Fitting a nanobody to a response regulator surface

A hydrophobic patch bordered by charges poses a double problem: a binder must cover the nonpolar side chains without stranding polar groups away from water. The site considered here, on a response regulator transcription factor from an Anaerolineae bacterium, had this mixed character. Every structure and binding effect described was computed, and none was observed experimentally.

Target sequence: MTNSPVIRVMIVDDHPQVRRGLGVFLELWDDFLFVGEADNGEKAVALVEELQPHVILMDLVMPVMDGVTATRIIRHNYPNVQIVVLTSTIDIEVIQEALDAGAKTYMLKNVTIDTMAKTIRSAASD

Starting nanobody: QVQLQESGGGTVQPGGSLKLSCSAAPESLIGINILGWFRQAPGQEREFVAGIVVEDGIAYYADSVKGRFTISRDNAMNAVYLQMNSVKAEDTAVYYCAAIRIIRRRGSKEKTIYWGQGTQVTVSS

Predicted structure:
Amino acid sequence: MTNSPVIRVMIVDDHPQVRRGLGVFLELWDDFLFVGEADNGEKAVALVEELQPHVILMDLVMPVMDGVTATRIIRHNYPNVQIVVLTSTIDIEVIQEALDAGAKTYMLKNVTIDTMAKTIRSAASD
Amino acid sequence: QVQLQESGGGTVQPGGSLKLSCSAAPESLIGINILGWFRQAPGQEREFVAGIVVEDGIAYYADSVKGRFTISRDNAMNAVYLQMNSVKAEDTAVYYCAAIRIIRRRGSKEKTIYWGQGTQVTVSS
Repeated sequence: MTNSPVIRVMIVDDHPQVRRGLGVFLELWDDFLFVGEADNGEKAVALVEELQPHVILMDLVMPVMDGVTATRIIRHNYPNVQIVVLTSTIDIEVIQEALDAGAKTYMLKNVTIDTMAKTIRSAASD
Repeated sequence: QVQLQESGGGTVQPGGSLKLSCSAAPESLIGINILGWFRQAPGQEREFVAGIVVEDGIAYYADSVKGRFTISRDNAMNAVYLQMNSVKAEDTAVYYCAAIRIIRRRGSKEKTIYWGQGTQVTVSS
């Protein structure tokens, strides 16, 4: 019987293929569990208590509530939840706003799965 | 029972190209979430190379092959392919096709990997 620590991952992105595809693929590794998803920041904030994520992959540009605003709310209310920005392009000013709001780091959506896994593990360990 | 058959391995010069194929019986892929390729060099652990999420067709790659290898799928032929371009000596390995089933349970998951027999790729100058 194997009892390894599992990193609970939530994905917040307004594109369903990003959320579902990445979520399934991350579970190829034994130390990840895809616990849930949201298609905007408002739903993400509402789900954090139920889903108990360790790491949230947070898109920045979304309808209803954007990722910077959601990051600020979640980090204020749930300081043990780490946030990694997941973005399609580098917009340095918006990324810096997310980091200032409490995001741990950022990565591009097109990085390799090895890089994504390493980033998630690093964020969860601190 | 998932049965996978690889083909297309062989010897290739550095910088060259090779295409690997993997086929399965249609009923073998029921419940499979990911189709992919792994490789194992002598004395090394088996490592992930590339994979496709079956439901949406999105591909993911390891650092070591991104930009050089392309995974693709033919749903009609129940086949998955690995196009290997710009090969390096470090790509020498036995390549395994894999079908991965993931069953989510509350608070956990069960993962099963079904392996093919493997096909040797040798990159030699």

Residues were numbered sequentially along each chain, not by an antibody scheme. Each variant carried substitutions in the nanobody and was compared with the baseline, the best design up to that point.

The first variant combined Asn33→Asp in CDR1 with Ile100→Leu in CDR3. Asn33 had grazed target Val24, and Ile100 had rested against target Leu28. Predicted binding was reduced. Leu100 only brushed Leu28, and the binder's framework Phe38 lost contact with it, a loosening that may have outweighed a new salt bridge from binder Glu55 to target Arg20.

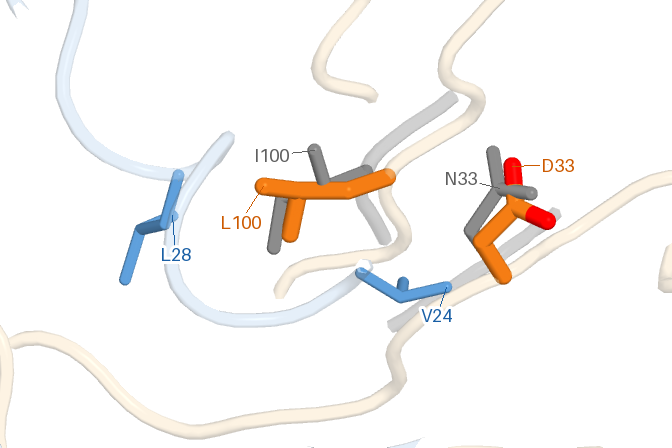
Ile100→Leu and Asn33→Asp near target Val24 and Leu28, with old side chains gray, new ones orange and target residues blue. Throughout, dashed lines are the polar contacts of just the one model drawn; only those that persist from model to model count as bonds in the text.

Next came Ile34→Phe in CDR1 and Gly51→Tyr in CDR2. Ile34 had packed against target Val24 and Phe25, while Gly51 had just reached Phe25. Predicted binding was greatly reduced. No reliable complex emerged, perhaps because two added rings crowded the hydrophobic patch.

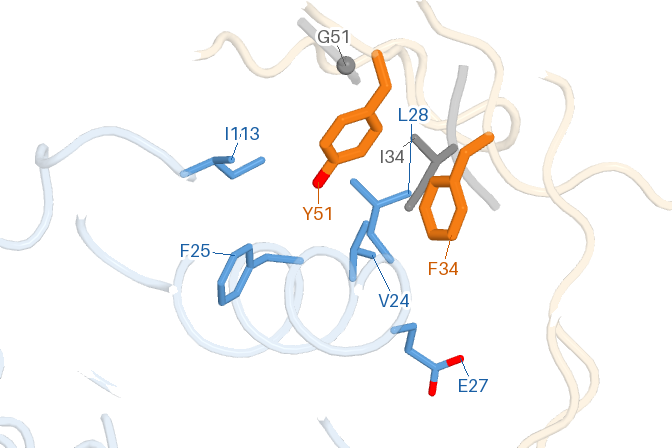
Ile34→Phe and Gly51→Tyr near target Val24, Phe25 and Leu28.

Ile34→Phe was then paired with Tyr60→His. In CDR2, Tyr60 had lain against target Gly21, Leu22, Phe25 and Ile113, hydrogen bonding to the Leu22 backbone. The pair was expected to reduce affinity sharply. The binding geometry was uncertain, although a smaller, more polar histidine would plausibly cover that surface less well.

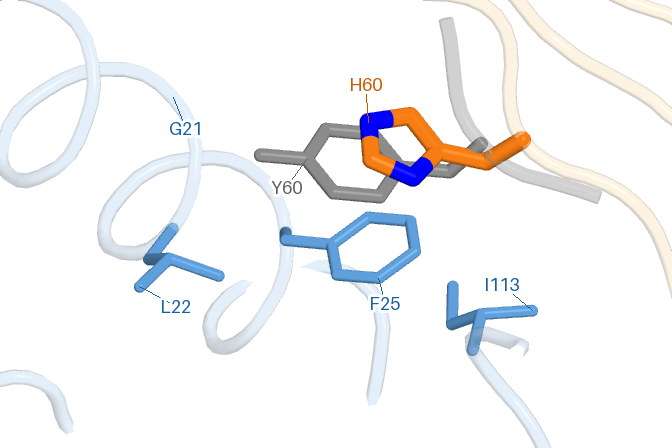
Tyr60→His near target Gly21, Leu22, Phe25 and Ile113.

Gly51→Ala and Lys111→Gln altered the glycine beside target Phe25 and a CDR3 lysine. That lysine had packed on target Leu28, hydrogen bonded to its backbone and formed a salt bridge with target Asp30. Predicted binding fell steeply. The model found no dependable pose; either the missing charge or the added methyl group could have been responsible.

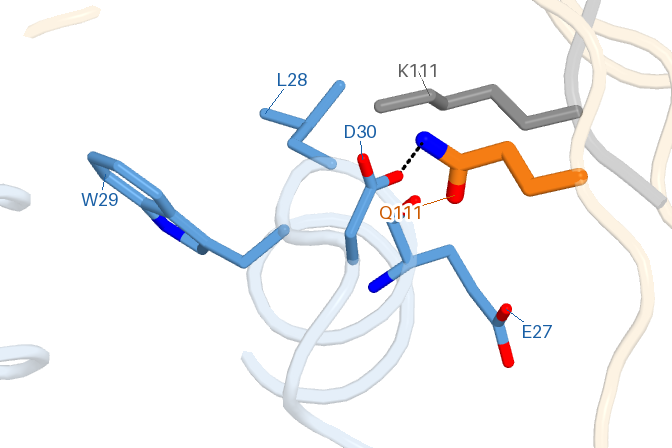
Lys111→Gln near target Leu28 and Asp30.

Val53→Leu lengthened a CDR2 residue touching target Gly21 and Phe25, while Gly107→Asp replaced a CDR3 glycine skimming target Leu33. Predicted binding was essentially unchanged, and the baseline stayed. Leu53 additionally reached target Val24, and Asp107 formed a salt bridge with target Arg8, but binder Arg104 lost its packing on target Glu27. The gains and loss may have cancelled.

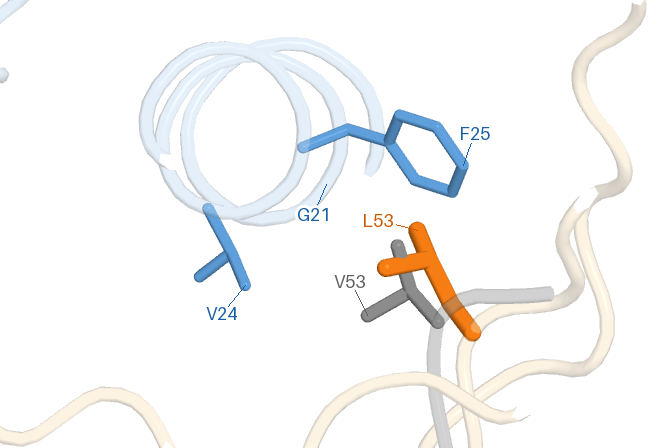
Val53→Leu near target Gly21, Val24 and Phe25.

Tyr60→Trp with Ile100→Leu changed the ring beside target Leu22 and Phe25 and the side chain against target Leu28. A large reduction in affinity was expected. With no trustworthy pose, the contacts offered no explanation.

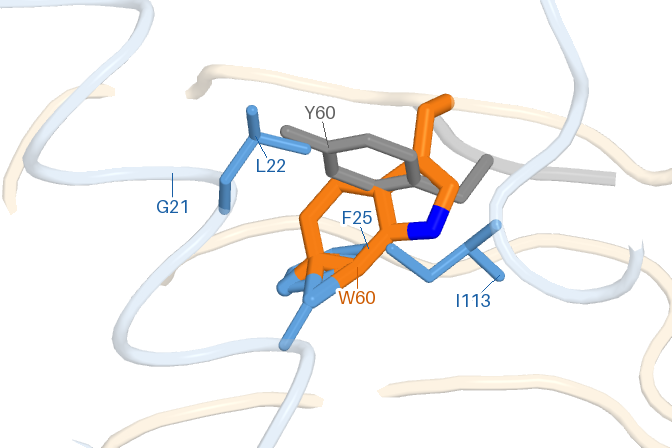
Tyr60→Trp near target Gly21, Leu22, Phe25 and Ile113.

In CDR3, Ser108→Thr accompanied Lys109→Gly. Ser108 had grazed target Leu33, whereas Lys109 had hydrogen bonded to the backbones of target Glu27, Trp29 and Phe32. Predicted binding was much reduced. The nanobody shifted, and its Ile34 and Phe48 left target Phe25. A lysine ammonium group can donate to several backbone carbonyls at once, so its removal probably released an anchor.

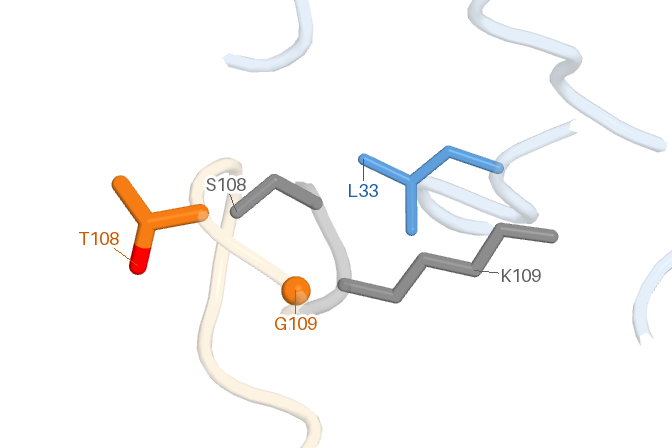
Lys109→Gly and Ser108→Thr near target Leu33, with the old binder overlaid on the new pose.

Gly107→Ile and Lys111→Trp put hydrophobic bulk in place of the glycine near target Leu33 and the lysine paired with target Asp30. These were expected to reduce affinity substantially. No convincing pose was obtained. As with glutamine earlier, position 111 had lost its charge, which suggested, without proving, that the salt bridge mattered.

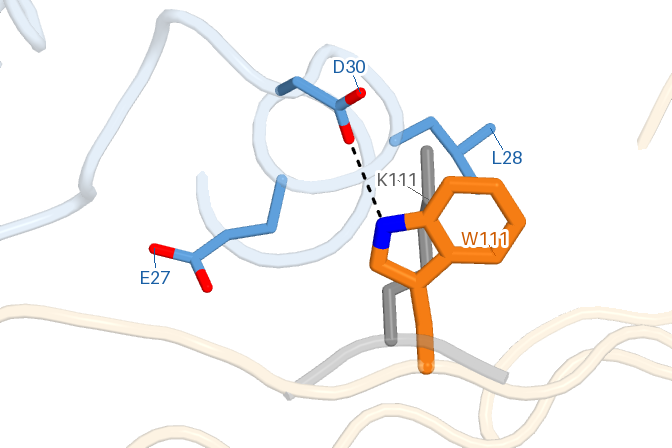
Lys111→Trp near target Glu27, Leu28 and Asp30.

Ile52→Thr, at a CDR2 position marginally touching target Phe25, was combined with Ile100→Leu, opposite target Leu28. Predicted binding dropped markedly. Both new residues kept those contacts, but binder Ile102, Arg104 and Lys109 each lost an interaction with target Glu27, suggesting an indirect disturbance of CDR3.

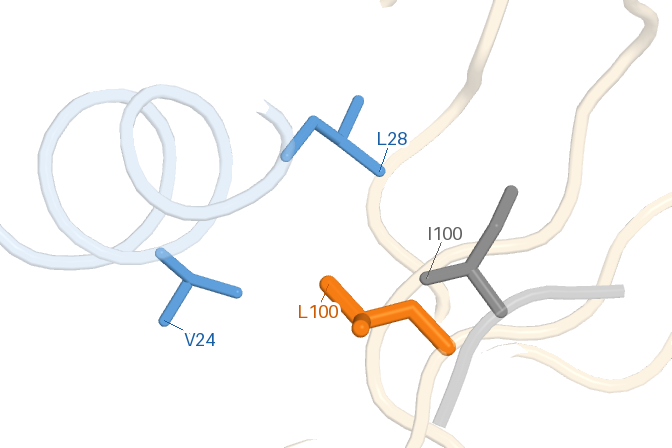
Ile100→Leu near target Val24 and Leu28.

Ile58→Gln in CDR2 and Arg104→Asn in CDR3 replaced residues that had packed on target Gln17 and on target Glu27 and Phe34, respectively. Predicted binding was improved, and this variant became the baseline. Gln58 touched Gln17 only lightly, while Asn104 hydrogen bonded to Glu27 and the Phe34 backbone. The short amide seemed well matched to these polar groups, though its contribution was not isolated.

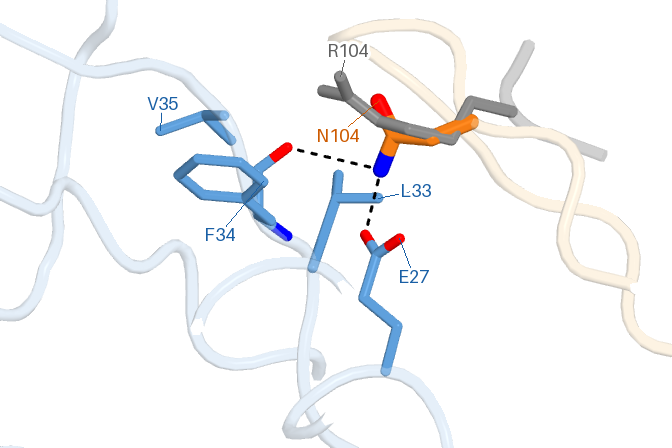
Arg104→Asn near target Glu27, Leu33, Phe34 and Val35.

Ile100→Trp enlarged the contact residue at target Leu28, and Arg106→Phe removed a CDR3 arginine paired with target Glu50. Predicted binding was severely reduced. Phe106 found no stable partner. Trp100 still touched Leu28, but binder Phe38 and Lys111 no longer packed there, so the indole may have displaced its neighbors.

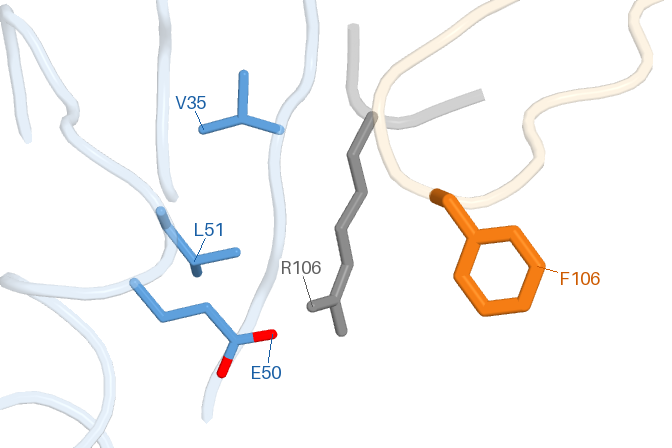
Arg106→Phe near target Val35, Glu50 and Leu51.

Tyr60→Trp returned, now with Gly107→Ser. In this baseline, the tyrosine had contacted target Leu22, Phe25 and Ile113, and the glycine had brushed target Leu33. The combination was expected to reduce affinity. Trp60 retained all three contacts and Ser107 grazed target Arg8 and Leu33, leaving the decline unexplained.

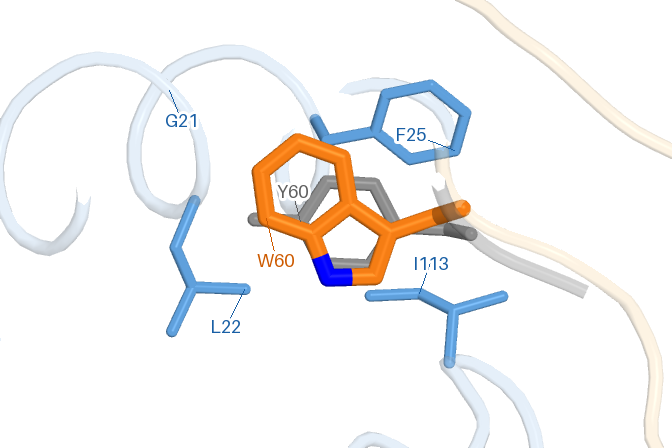
Tyr60→Trp near target Gly21, Leu22, Phe25 and Ile113.

Arg106→Lys and Gly107→Met changed the partner of target Glu50 and the adjacent glycine near target Leu33. Predicted binding stayed about level, so neither was retained. Both new side chains made only glancing contacts, and the Glu50 salt bridge disappeared, implying that it was not essential.

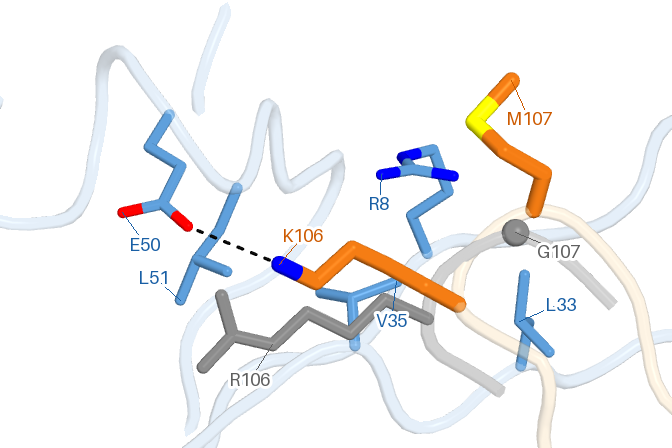
Arg106→Lys and Gly107→Met near target Arg8, Leu33 and Glu50.

Asp56→Ser shortened a CDR2 residue resting on target Gln17, while Gly107→Asp again replaced the glycine by target Leu33. This pair was expected to enhance affinity and entered the baseline. Asp107 formed its salt bridge with target Arg8, Ser56 made only light contacts, and binder Val53 and Gln58 gained packing on target Val24 and Gly21, respectively. Since Asp107 had appeared earlier without net predicted gain, the bridge alone could not be credited.

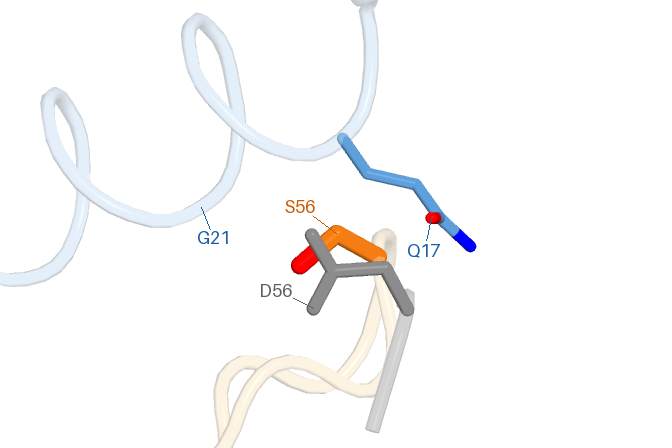
Asp56→Ser near target Gln17 and Gly21.

Arg106→Lys was next joined by Ile113→Leu in the binder's CDR3. Arg106 had packed on target Val35 and Leu51 while pairing with target Glu50; binder Ile113 had scarcely reached target Leu28. Predicted binding was effectively unchanged, and the baseline stood. Lys106 merely grazed target Leu33 and Leu113 had no persistent contact, suggesting that both positions were peripheral.

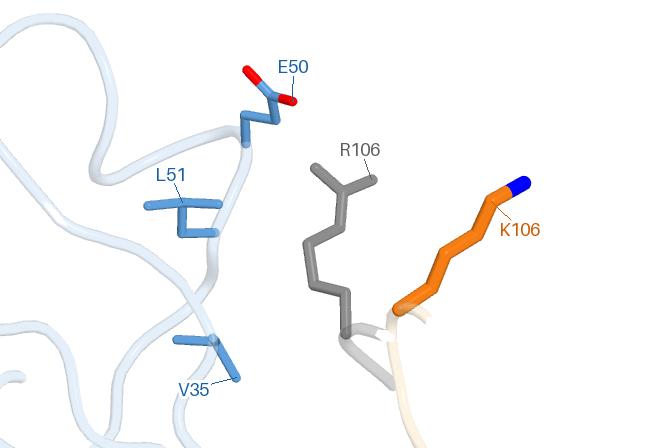
Arg106→Lys near target Val35, Glu50 and Leu51.

Val53→Gln and Ser56→Tyr both lay in CDR2. Val53 had contacted target Gly21, Val24 and Phe25, and Ser56 had skimmed target Gln17 and Gly21. Predicted binding was improved, and both were carried forward. Gln53 kept the Gly21 and Val24 contacts, while Tyr56 spread across target Pro16, Gln17 and Arg20. Its ring probably covered helix surface that serine could not reach, although Gln53 may also have contributed.

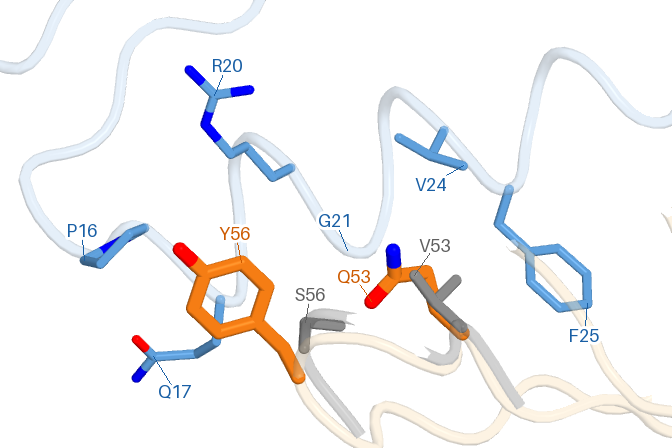
Val53→Gln and Ser56→Tyr near target Pro16, Gln17, Arg20, Gly21 and Val24.

Tyr56→Arg replaced that ring against target Pro16, Gln17 and Arg20, and Tyr60→Phe deleted the hydroxyl at the position hydrogen bonded to the target Leu22 backbone. The variant was expected to reduce affinity greatly. No credible pose remained. Repulsion from Arg20 and loss of the hydrogen bond were both possible causes.

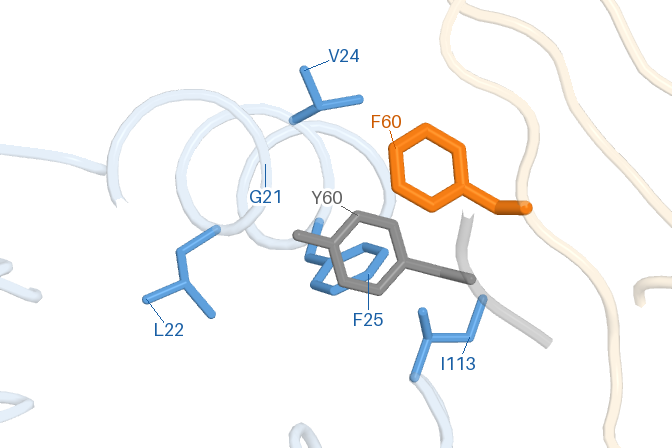
Tyr60→Phe near target Gly21, Leu22, Phe25 and Ile113.

Tyr60→Gln and Lys109→Thr replaced the ring contacting target Gly21, Leu22, Phe25 and Ile113 and the lysine bonded to three target backbone groups. Predicted binding was strongly reduced. Gln60 kept only Phe25 and Ile113, and Thr109 engaged only target Glu27. Neither shorter side chain seemed able to reproduce the original network.

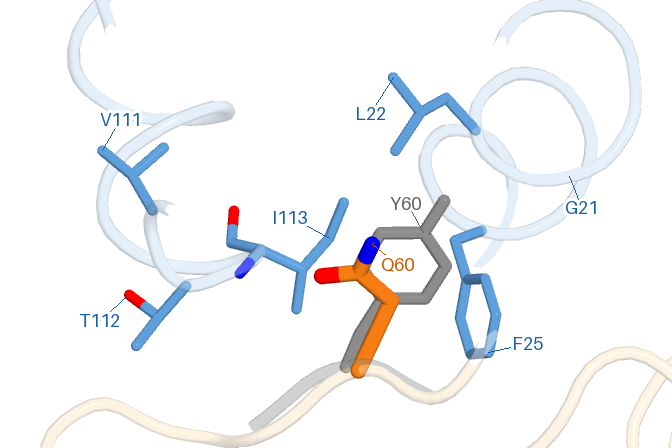
Tyr60→Gln near target Leu22, Phe25 and Ile113.

The best design overall was the baseline carrying Val53→Gln, Asp56→Tyr (by way of serine), Ile58→Gln, Arg104→Asn and Gly107→Asp. Its predicted binding was greatly improved over the start, and its interface was modelled with confidence.

Final nanobody: QVQLQESGGGTVQPGGSLKLSCSAAPESLIGINILGWFRQAPGQEREFVAGIQVEYGQAYYADSVKGRFTISRDNAMNAVYLQMNSVKAEDTAVYYCAAIRIINRRDSKEKTIYWGQGTQVTVSS

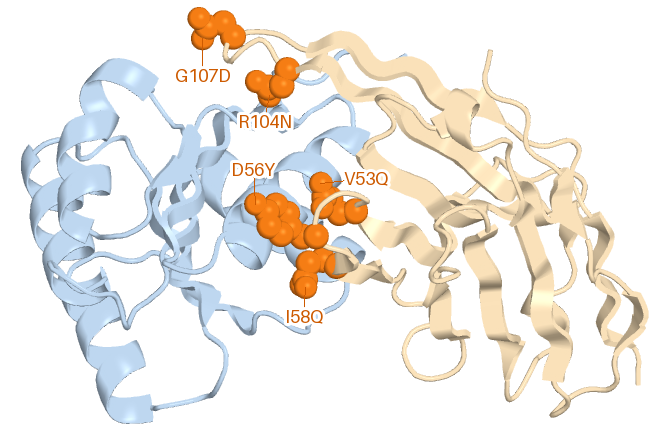
The final complex, with the target pale blue, the binder pale orange and side chains differing from the start as orange spheres.

The predictions favored a closely fitted hydrophobic center, with binder Ile34, Phe38, Phe48, Tyr60 and Ile100 covering target Phe25, Leu28 and their neighbors. Beside it, they favored binder Lys109 reaching the target backbone and Lys111 pairing with target Asp30. Binder Tyr61, Asp63 and Lys66 supplied polar framework contacts around target Asn110 to Lys118, but were never varied.

Around the rim, the predictions favored an aromatic ring at binder position 56, a short amide at 104 and an acid at 107 facing target Arg8, alongside glutamines at 53 and 58, while position 106 tolerated lysine. They disfavored enlarging binder Ile34 or Gly51 and replacing Tyr60, Ile100, Lys109 or Lys111. Because substitutions always came in pairs, these preferences for individual positions remained inferences.